# Residue replacements in a minibinder against an L,D-TPase domain protein

The target was an L,D-TPase catalytic domain-containing protein from Alphaproteobacteria.

Target sequence: MVNLVLTSPTTLMFGTKEYPCATGLGGIKEAKVEGDKATPAGIFGLRYIFYRPDKVETAPSNRLSCRQLTKNDGWCDDPKDPRYNNHIRLPYHARHEKLWREEDDVYDIIVVTTHNSMPVIPNNGSAIFLHVARENYVPTEGCIALSKPDLLEILKGVVPSTQLIVPKL

Starting binder: SRNSIFLTILGALIKLYPEIVKKYKLNKKQQRKLARKVVRAANAAARAILGPGFEVQDESDDDDN

Predicted structure:
Amino acid sequence: MVNLVLTSPTTLMFGTKEYPCATGLGGIKEAKVEGDKATPAGIFGLRYIFYRPDKVETAPSNRLSCRQLTKNDGWCDDPKDPRYNNHIRLPYHARHEKLWREEDDVYDIIVVTTHNSMPVIPNNGSAIFLHVARENYVPTEGCIALSKPDLLEILKGVVPSTQLIVPKL
Amino acid sequence: SRNSIFLTILGALIKLYPEIVKKYKLNKKQQRKLARKVVRAANAAARAILGPGFEVQDESDDDDN
Repeated sequence: MVNLVLTSPTTLMFGTKEYPCATGLGGIKEAKVEGDKATPAGIFGLRYIFYRPDKVETAPSNRLSCRQLTKNDGWCDDPKDPRYNNHIRLPYHARHEKLWREEDDVYDIIVVTTHNSMPVIPNNGSAIFLHVARENYVPTEGCIALSKPDLLEILKGVVPSTQLIVPKL
Repeated sequence: SRNSIFLTILGALIKLYPEIVKKYKLNKKQQRKLARKVVRAANAAARAILGPGFEVQDESDDDDN
């Protein structure tokens, strides 16, 4: 059994392999709130993967569920909405992110985690994904980001029981 | 939460890791062995505080050569 362990704000370990990454501009927090830009400390599962079929040739994993992104896929980040921290279809009436991005590649691959799910607690944070890093690993708004090649390599090795462990660093 | 003690202990162990490697001049095989054990060590410590039912899945020992 091999897990993902964040060993610094810029380093993610998978087994014995070390990968550069970016994390939230707000640092690592156990009690994160919506909008604080923090990466949550915790132990999280990996639920499923979205990918851009026009930018990622094949499904990134044959062990986790993979879903092709469309322009109508969004993620609700409105703490007052019943669908807070859940996938939604566009157009949508509450505050949300569009997952099909035109301006960059960061959501070319999205790994949905179990952070703040089952149950979802309003305002405890939303959209904590693993995704593709910006150039030079610019800090995120809370997600953990890796280069596209590194994320694809990791996803070949993860299984449904793989955990993402974010210690209190 | 119950995981908070584990995450605190694990964070502390991870911060000490580079100092241990340097002070004791650990080779790559020893470094890999230490890295694999750190989650297990944090589990054991958290279990001592929270009771035997606490566990975070750790890495296998069978990768040592």

None of these binders was made or tested, so all structures and binding effects are predictions.

## 1. S4D

S4D came out behind the starting design in the prediction. Ser4, in the binder's first helix, had hydrogen-bonded to target Glu30 and Lys168, and the mutant could not be placed reliably. Aspartate might suit the lysine, but its negative charge probably repelled the glutamate.

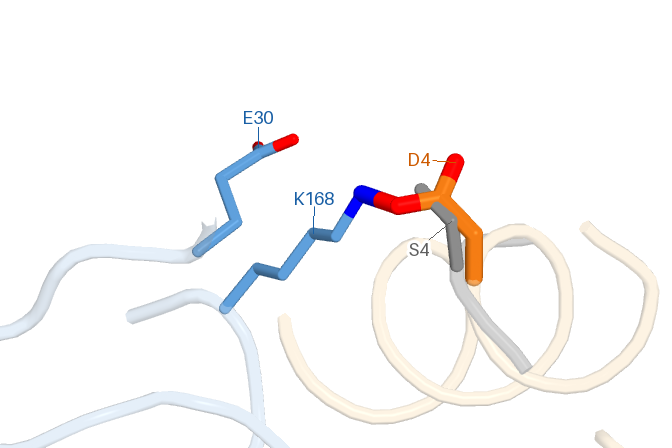
S4D, with the old side chain in gray, the new one in orange, and target Glu30 and Lys168 in blue. Here and below, any dashes link polar atoms that lie close in one sampled model; the description keeps to bonds found in a majority of the models.

## 2. S1G

The prediction put S1G behind the parent, still the starting design. Binder Ser1, in the N-terminal loop, had only grazed target Glu30, yet the mutant had no dependable binding mode. So faint a contact does not explain the result.

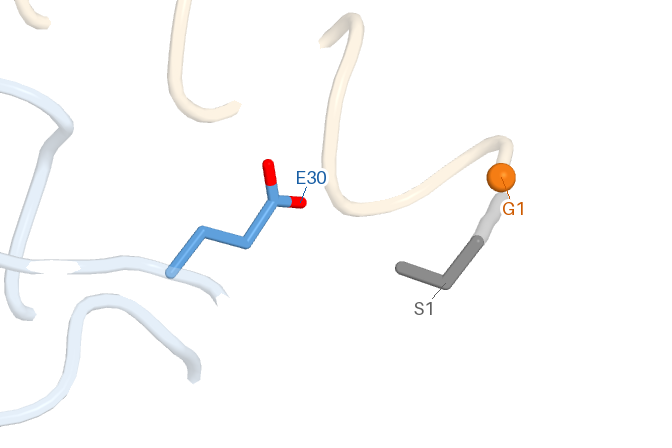
S1G beside target Glu30.

## 3. F6T

F6T finished behind in the prediction. Phe6 in the binder's first helix had rested against target Ile43, and with threonine the placement became uncertain. A small, polar, β-branched residue probably covered the isoleucine poorly and may also have weakened the helix.

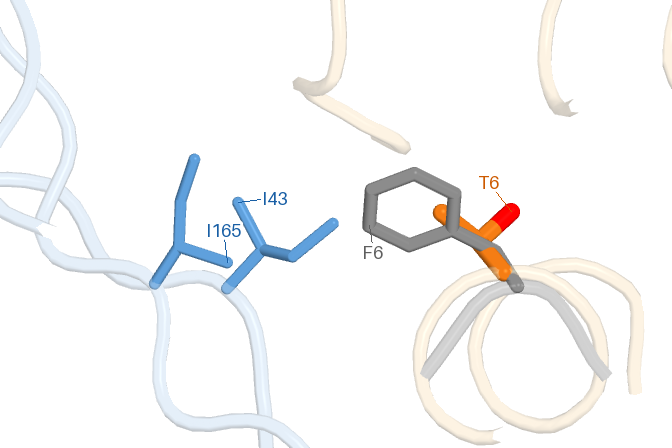
F6T with target Ile43 and Ile165.

## 4. I14R

With I14R, the binder fell behind in the prediction. Its Ile14, farther along the first helix, had lain against target Thr7 and Pro167. No convincing complex emerged with arginine, plausibly because this largely nonpolar patch could not compensate for burying a charge.

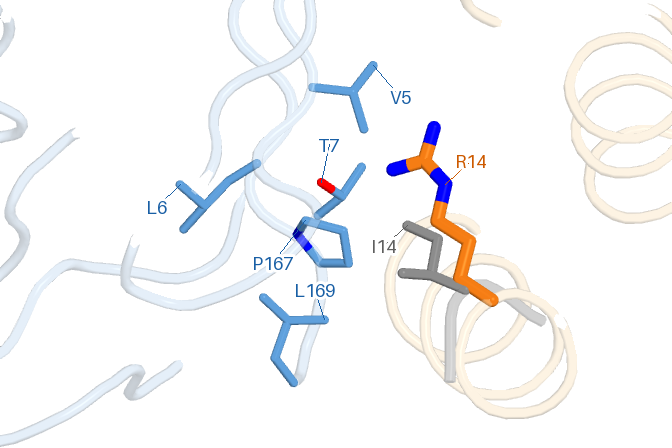
I14R laid onto the parent's pose, near target Thr7, Pro167 and Leu169.

## 5. V39F

V39F came out ahead in the prediction and became the parent. Val39 in the binder's second helix had made no lasting target contact, whereas phenylalanine reached target Ile165. Binder Leu7 also gained contact with target Ile43. The larger ring probably filled hydrophobic space beyond valine's reach.

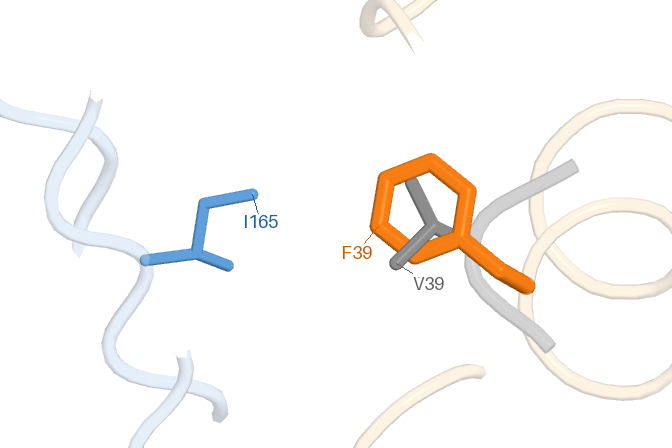
V39F beside target Ile165.

## 6. S4R

S4R trailed the new parent in the prediction. Arginine formed a salt bridge with target Glu30 in place of serine's hydrogen bonds to Glu30 and Lys168. That target lysine also lost its packing with binder Leu7 and its hydrogen bond to binder Thr8. Together with S4D, this suggests that a small neutral hydroxyl suited the oppositely charged pair better than either charge.

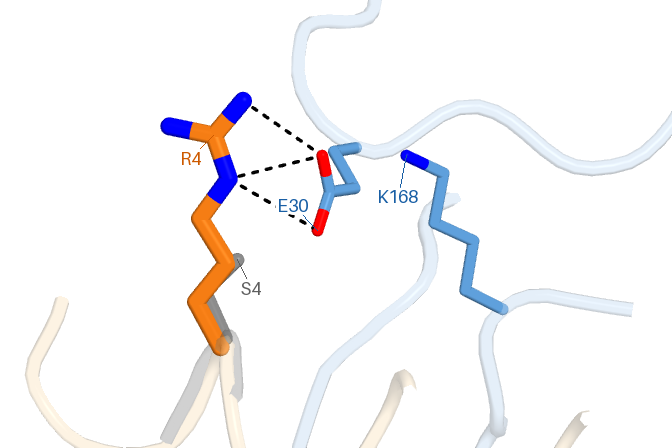
S4R with target Glu30 and Lys168.

## 7. S1R and K15L

Together, S1R and K15L came out behind in the prediction. Binder Ser1 had only brushed target Glu30, but Lys15 in the first helix had leaned on target Leu169 and hydrogen-bonded to its backbone. The mutant's placement was unreliable. Leucine's side chain cannot make that bond, a plausible cause, although neither replacement was tried alone.

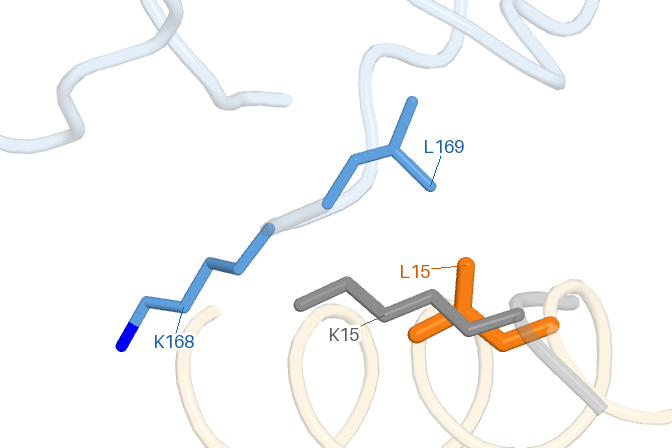
K15L near target Lys168 and Leu169.

## 8. Y17R and Q57K

The mutant combining Y17R and Q57K moved ahead in the prediction, and both replacements were kept. In the binder's first helix, Arg17 skimmed target Thr7, where tyrosine had made no consistent contact. Binder loop residue Lys57 preserved glutamine's contact with target Met1 and its backbone hydrogen bond to target Asn3. These similar contacts neither explain the gain nor single out one replacement.

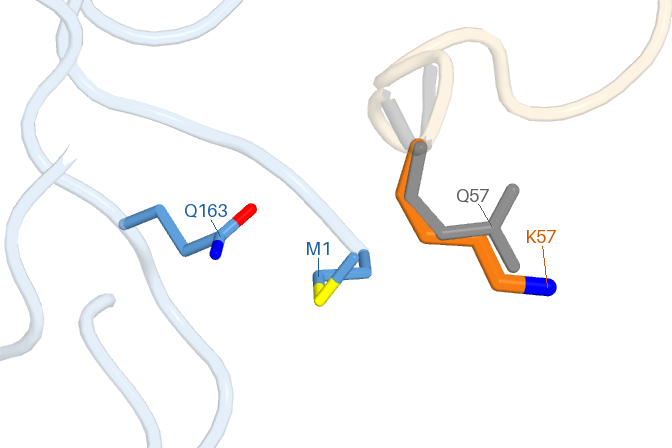
Q57K with target Met1 and Gln163.

## 9. N3V

N3V landed behind the parent in the prediction. Like asparagine, valine near the start of the binder's first helix touched target Ile43, but binder Leu7 lost its own contact with that residue. β-branching may have disturbed the local helix geometry.

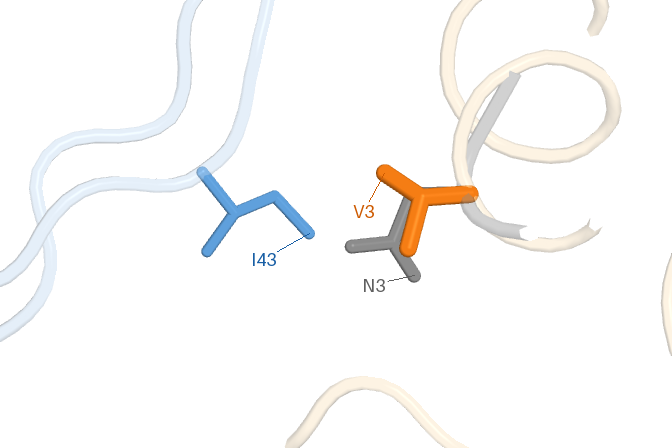
N3V beside target Ile43.

## 10. T8N

T8N came out about level in the prediction and was not kept. Thr8 in the binder's first helix had hydrogen-bonded to target Lys168. Asparagine lay against that lysine and bonded to target Glu30 instead, apparently an even exchange of polar partners.

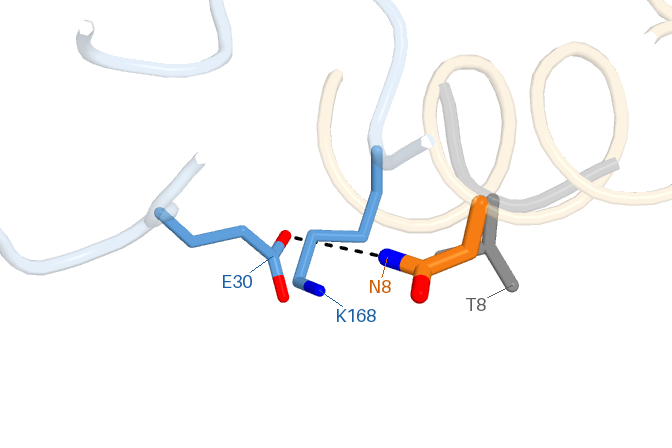
T8N with target Glu30 and Lys168.

## 11. L7W

The prediction left L7W far behind. Leu7 in the binder's first helix had nestled among target Gly42, Ile43, Pro167 and Lys168, sharing a backbone-to-backbone hydrogen bond with the lysine. Tryptophan gave no reliable complex, probably because its rigid ring system was too bulky for that space.

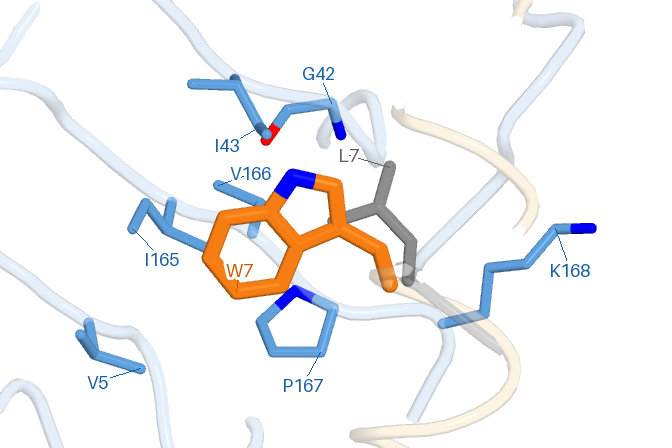
L7W laid onto the parent's pose, among target Gly42, Ile43, Pro167 and Lys168.

## 12. N3I

N3I ended up behind in the prediction. The new side chain still met target Ile43, and binder Ser60 even gained contact with target Val2, so the contacts do not explain the loss. Valine had also lost here, hinting that this position preferred asparagine to β-branched hydrophobic residues.

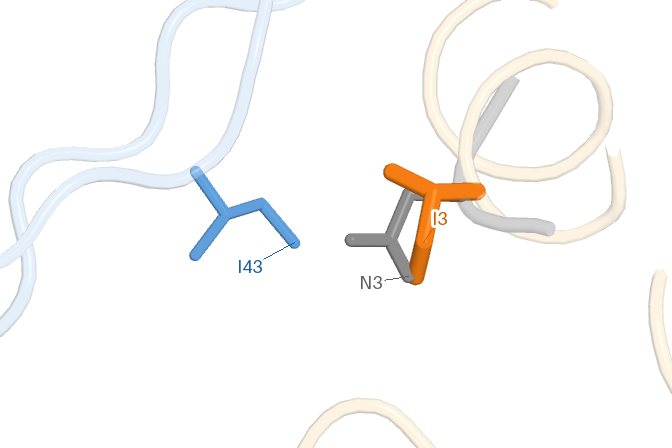
N3I next to target Ile43.

## 13. L7M and R17M

Pairing L7M with R17M put the mutant far behind in the prediction. Binder Leu7 had fitted closely around target Ile43 and Pro167, while Arg17 had only skimmed target Thr7. With both changed, no clear binding mode remained. Trading leucine's branched shape for flexible methionine seems the likelier cause, but the effects were not separated.

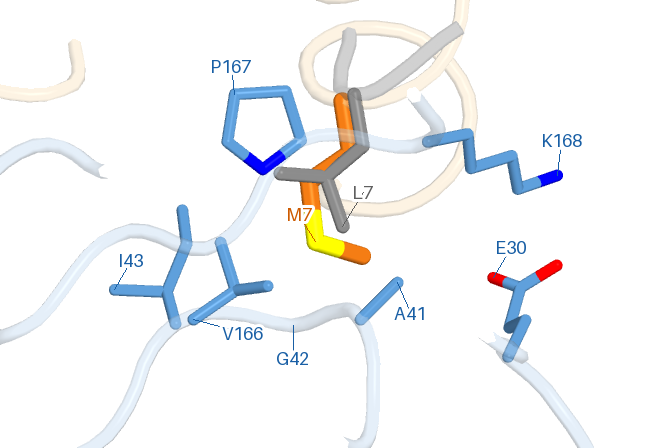
L7M among target Gly42, Ile43, Pro167 and Lys168.

## 14. A35L

A35L pulled ahead in the prediction and was carried forward. Ala35 in the binder's second helix had scarcely reached target Met13, whereas leucine settled against both Met13 and Thr7 on the target's strands. It probably buried more nonpolar surface while remaining comfortable in a helix.

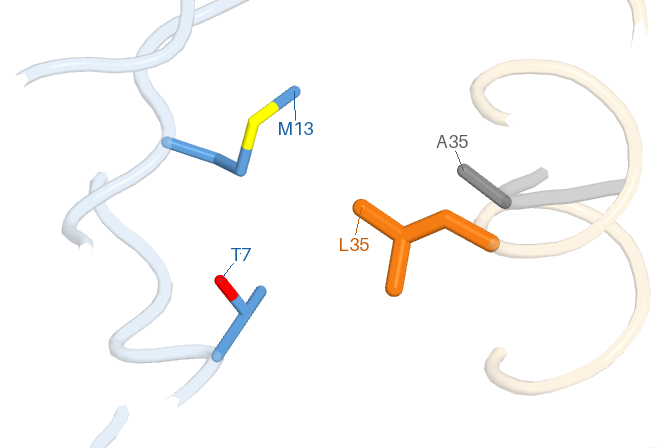
A35L with target Thr7 and Met13.

## 15. G11F

G11F dropped far behind the parent in the prediction. Gly11 in the binder's first helix had lightly contacted target Pro167, Lys168 and Leu169, and the mutant could not be positioned with confidence. Glycine probably let the helix approach the target's C-terminal tail so closely that no ring could fit.

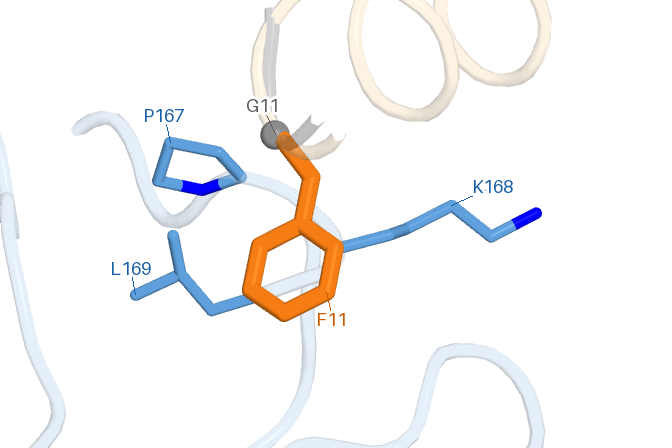
G11F laid onto the parent's pose, by target Pro167, Lys168 and Leu169.

## 16. E59T

E59T ran roughly even in the prediction, so the parent stayed. Glu59 in the binder's third helix had touched target Val2 and paired its backbone with that of target Met1. Threonine instead hydrogen-bonded to the backbone of target Gly15, while binder Phe39 gained contact with target Val5. The gains and losses apparently balanced.

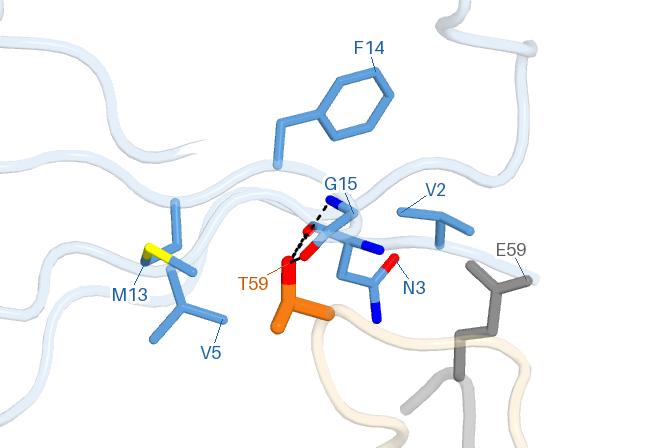
E59T, with the parent laid onto the new pose, near target Val2, Val5 and Gly15.

## 17. P18N

In the prediction, P18N came out ahead and was kept. Pro18 in the binder's first helix had lacked a stable target contact, while asparagine hydrogen-bonded to the backbone of target Thr7. That bond probably helped, and removing proline's backbone constraint may have contributed.

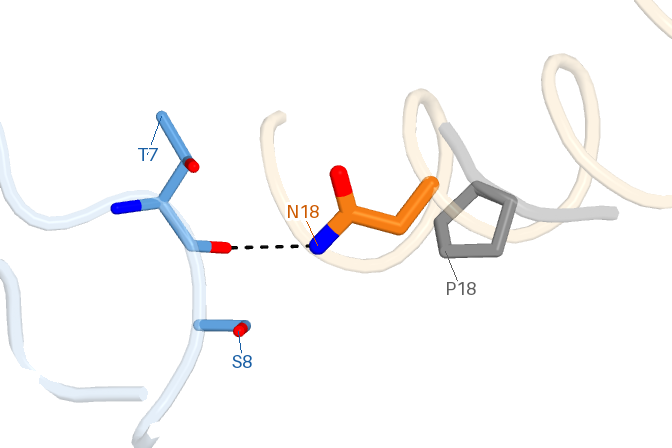
P18N with target Thr7 and Ser8.

## What this target wants from a binder

The best design carried Y17R, P18N, A35L, V39F and Q57K. It came out far ahead of the start in the prediction, with a confidently modelled interface.

Final binder: SRNSIFLTILGALIKLRNEIVKKYKLNKKQQRKLLRKVFRAANAAARAILGPGFEVKDESDDDDN

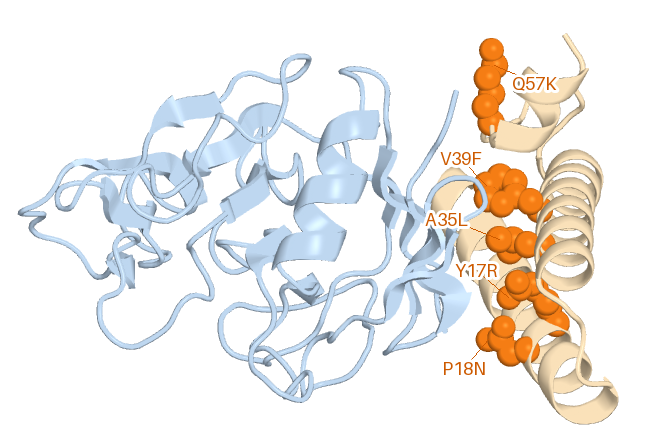
The final complex, with the target in pale blue, the binder in pale orange and side chains changed from the start as orange spheres.

The predictions favored a first helix fitted closely to the target's Ile43 and its tail from Pro167 to Leu169. On the binder, that meant leucine at position 7, with its backbone bond to target Lys168, hydrophobic support from Leu10 and Ile14, and room left by Gly11. Binder Asn3 and Phe6 also outperformed the alternatives tried.

The second helix was where added bulk improved predicted binding, with binder Leu35 reaching target Thr7 and Met13, and binder Phe39 reaching target Ile165. The favored polar side chains were hydrogen-bond donors: binder Ser4 for target Glu30, binder Lys15 for the backbone of target Leu169, and binder Asn18 for that of target Thr7. Binder positions 8 and 59 each tolerated another polar residue.

Within the binder, the predictions argued against charge at position 4, arginine at 14, β-branched hydrophobic residues at 3 and, above all, large aromatic rings at 7 or 11.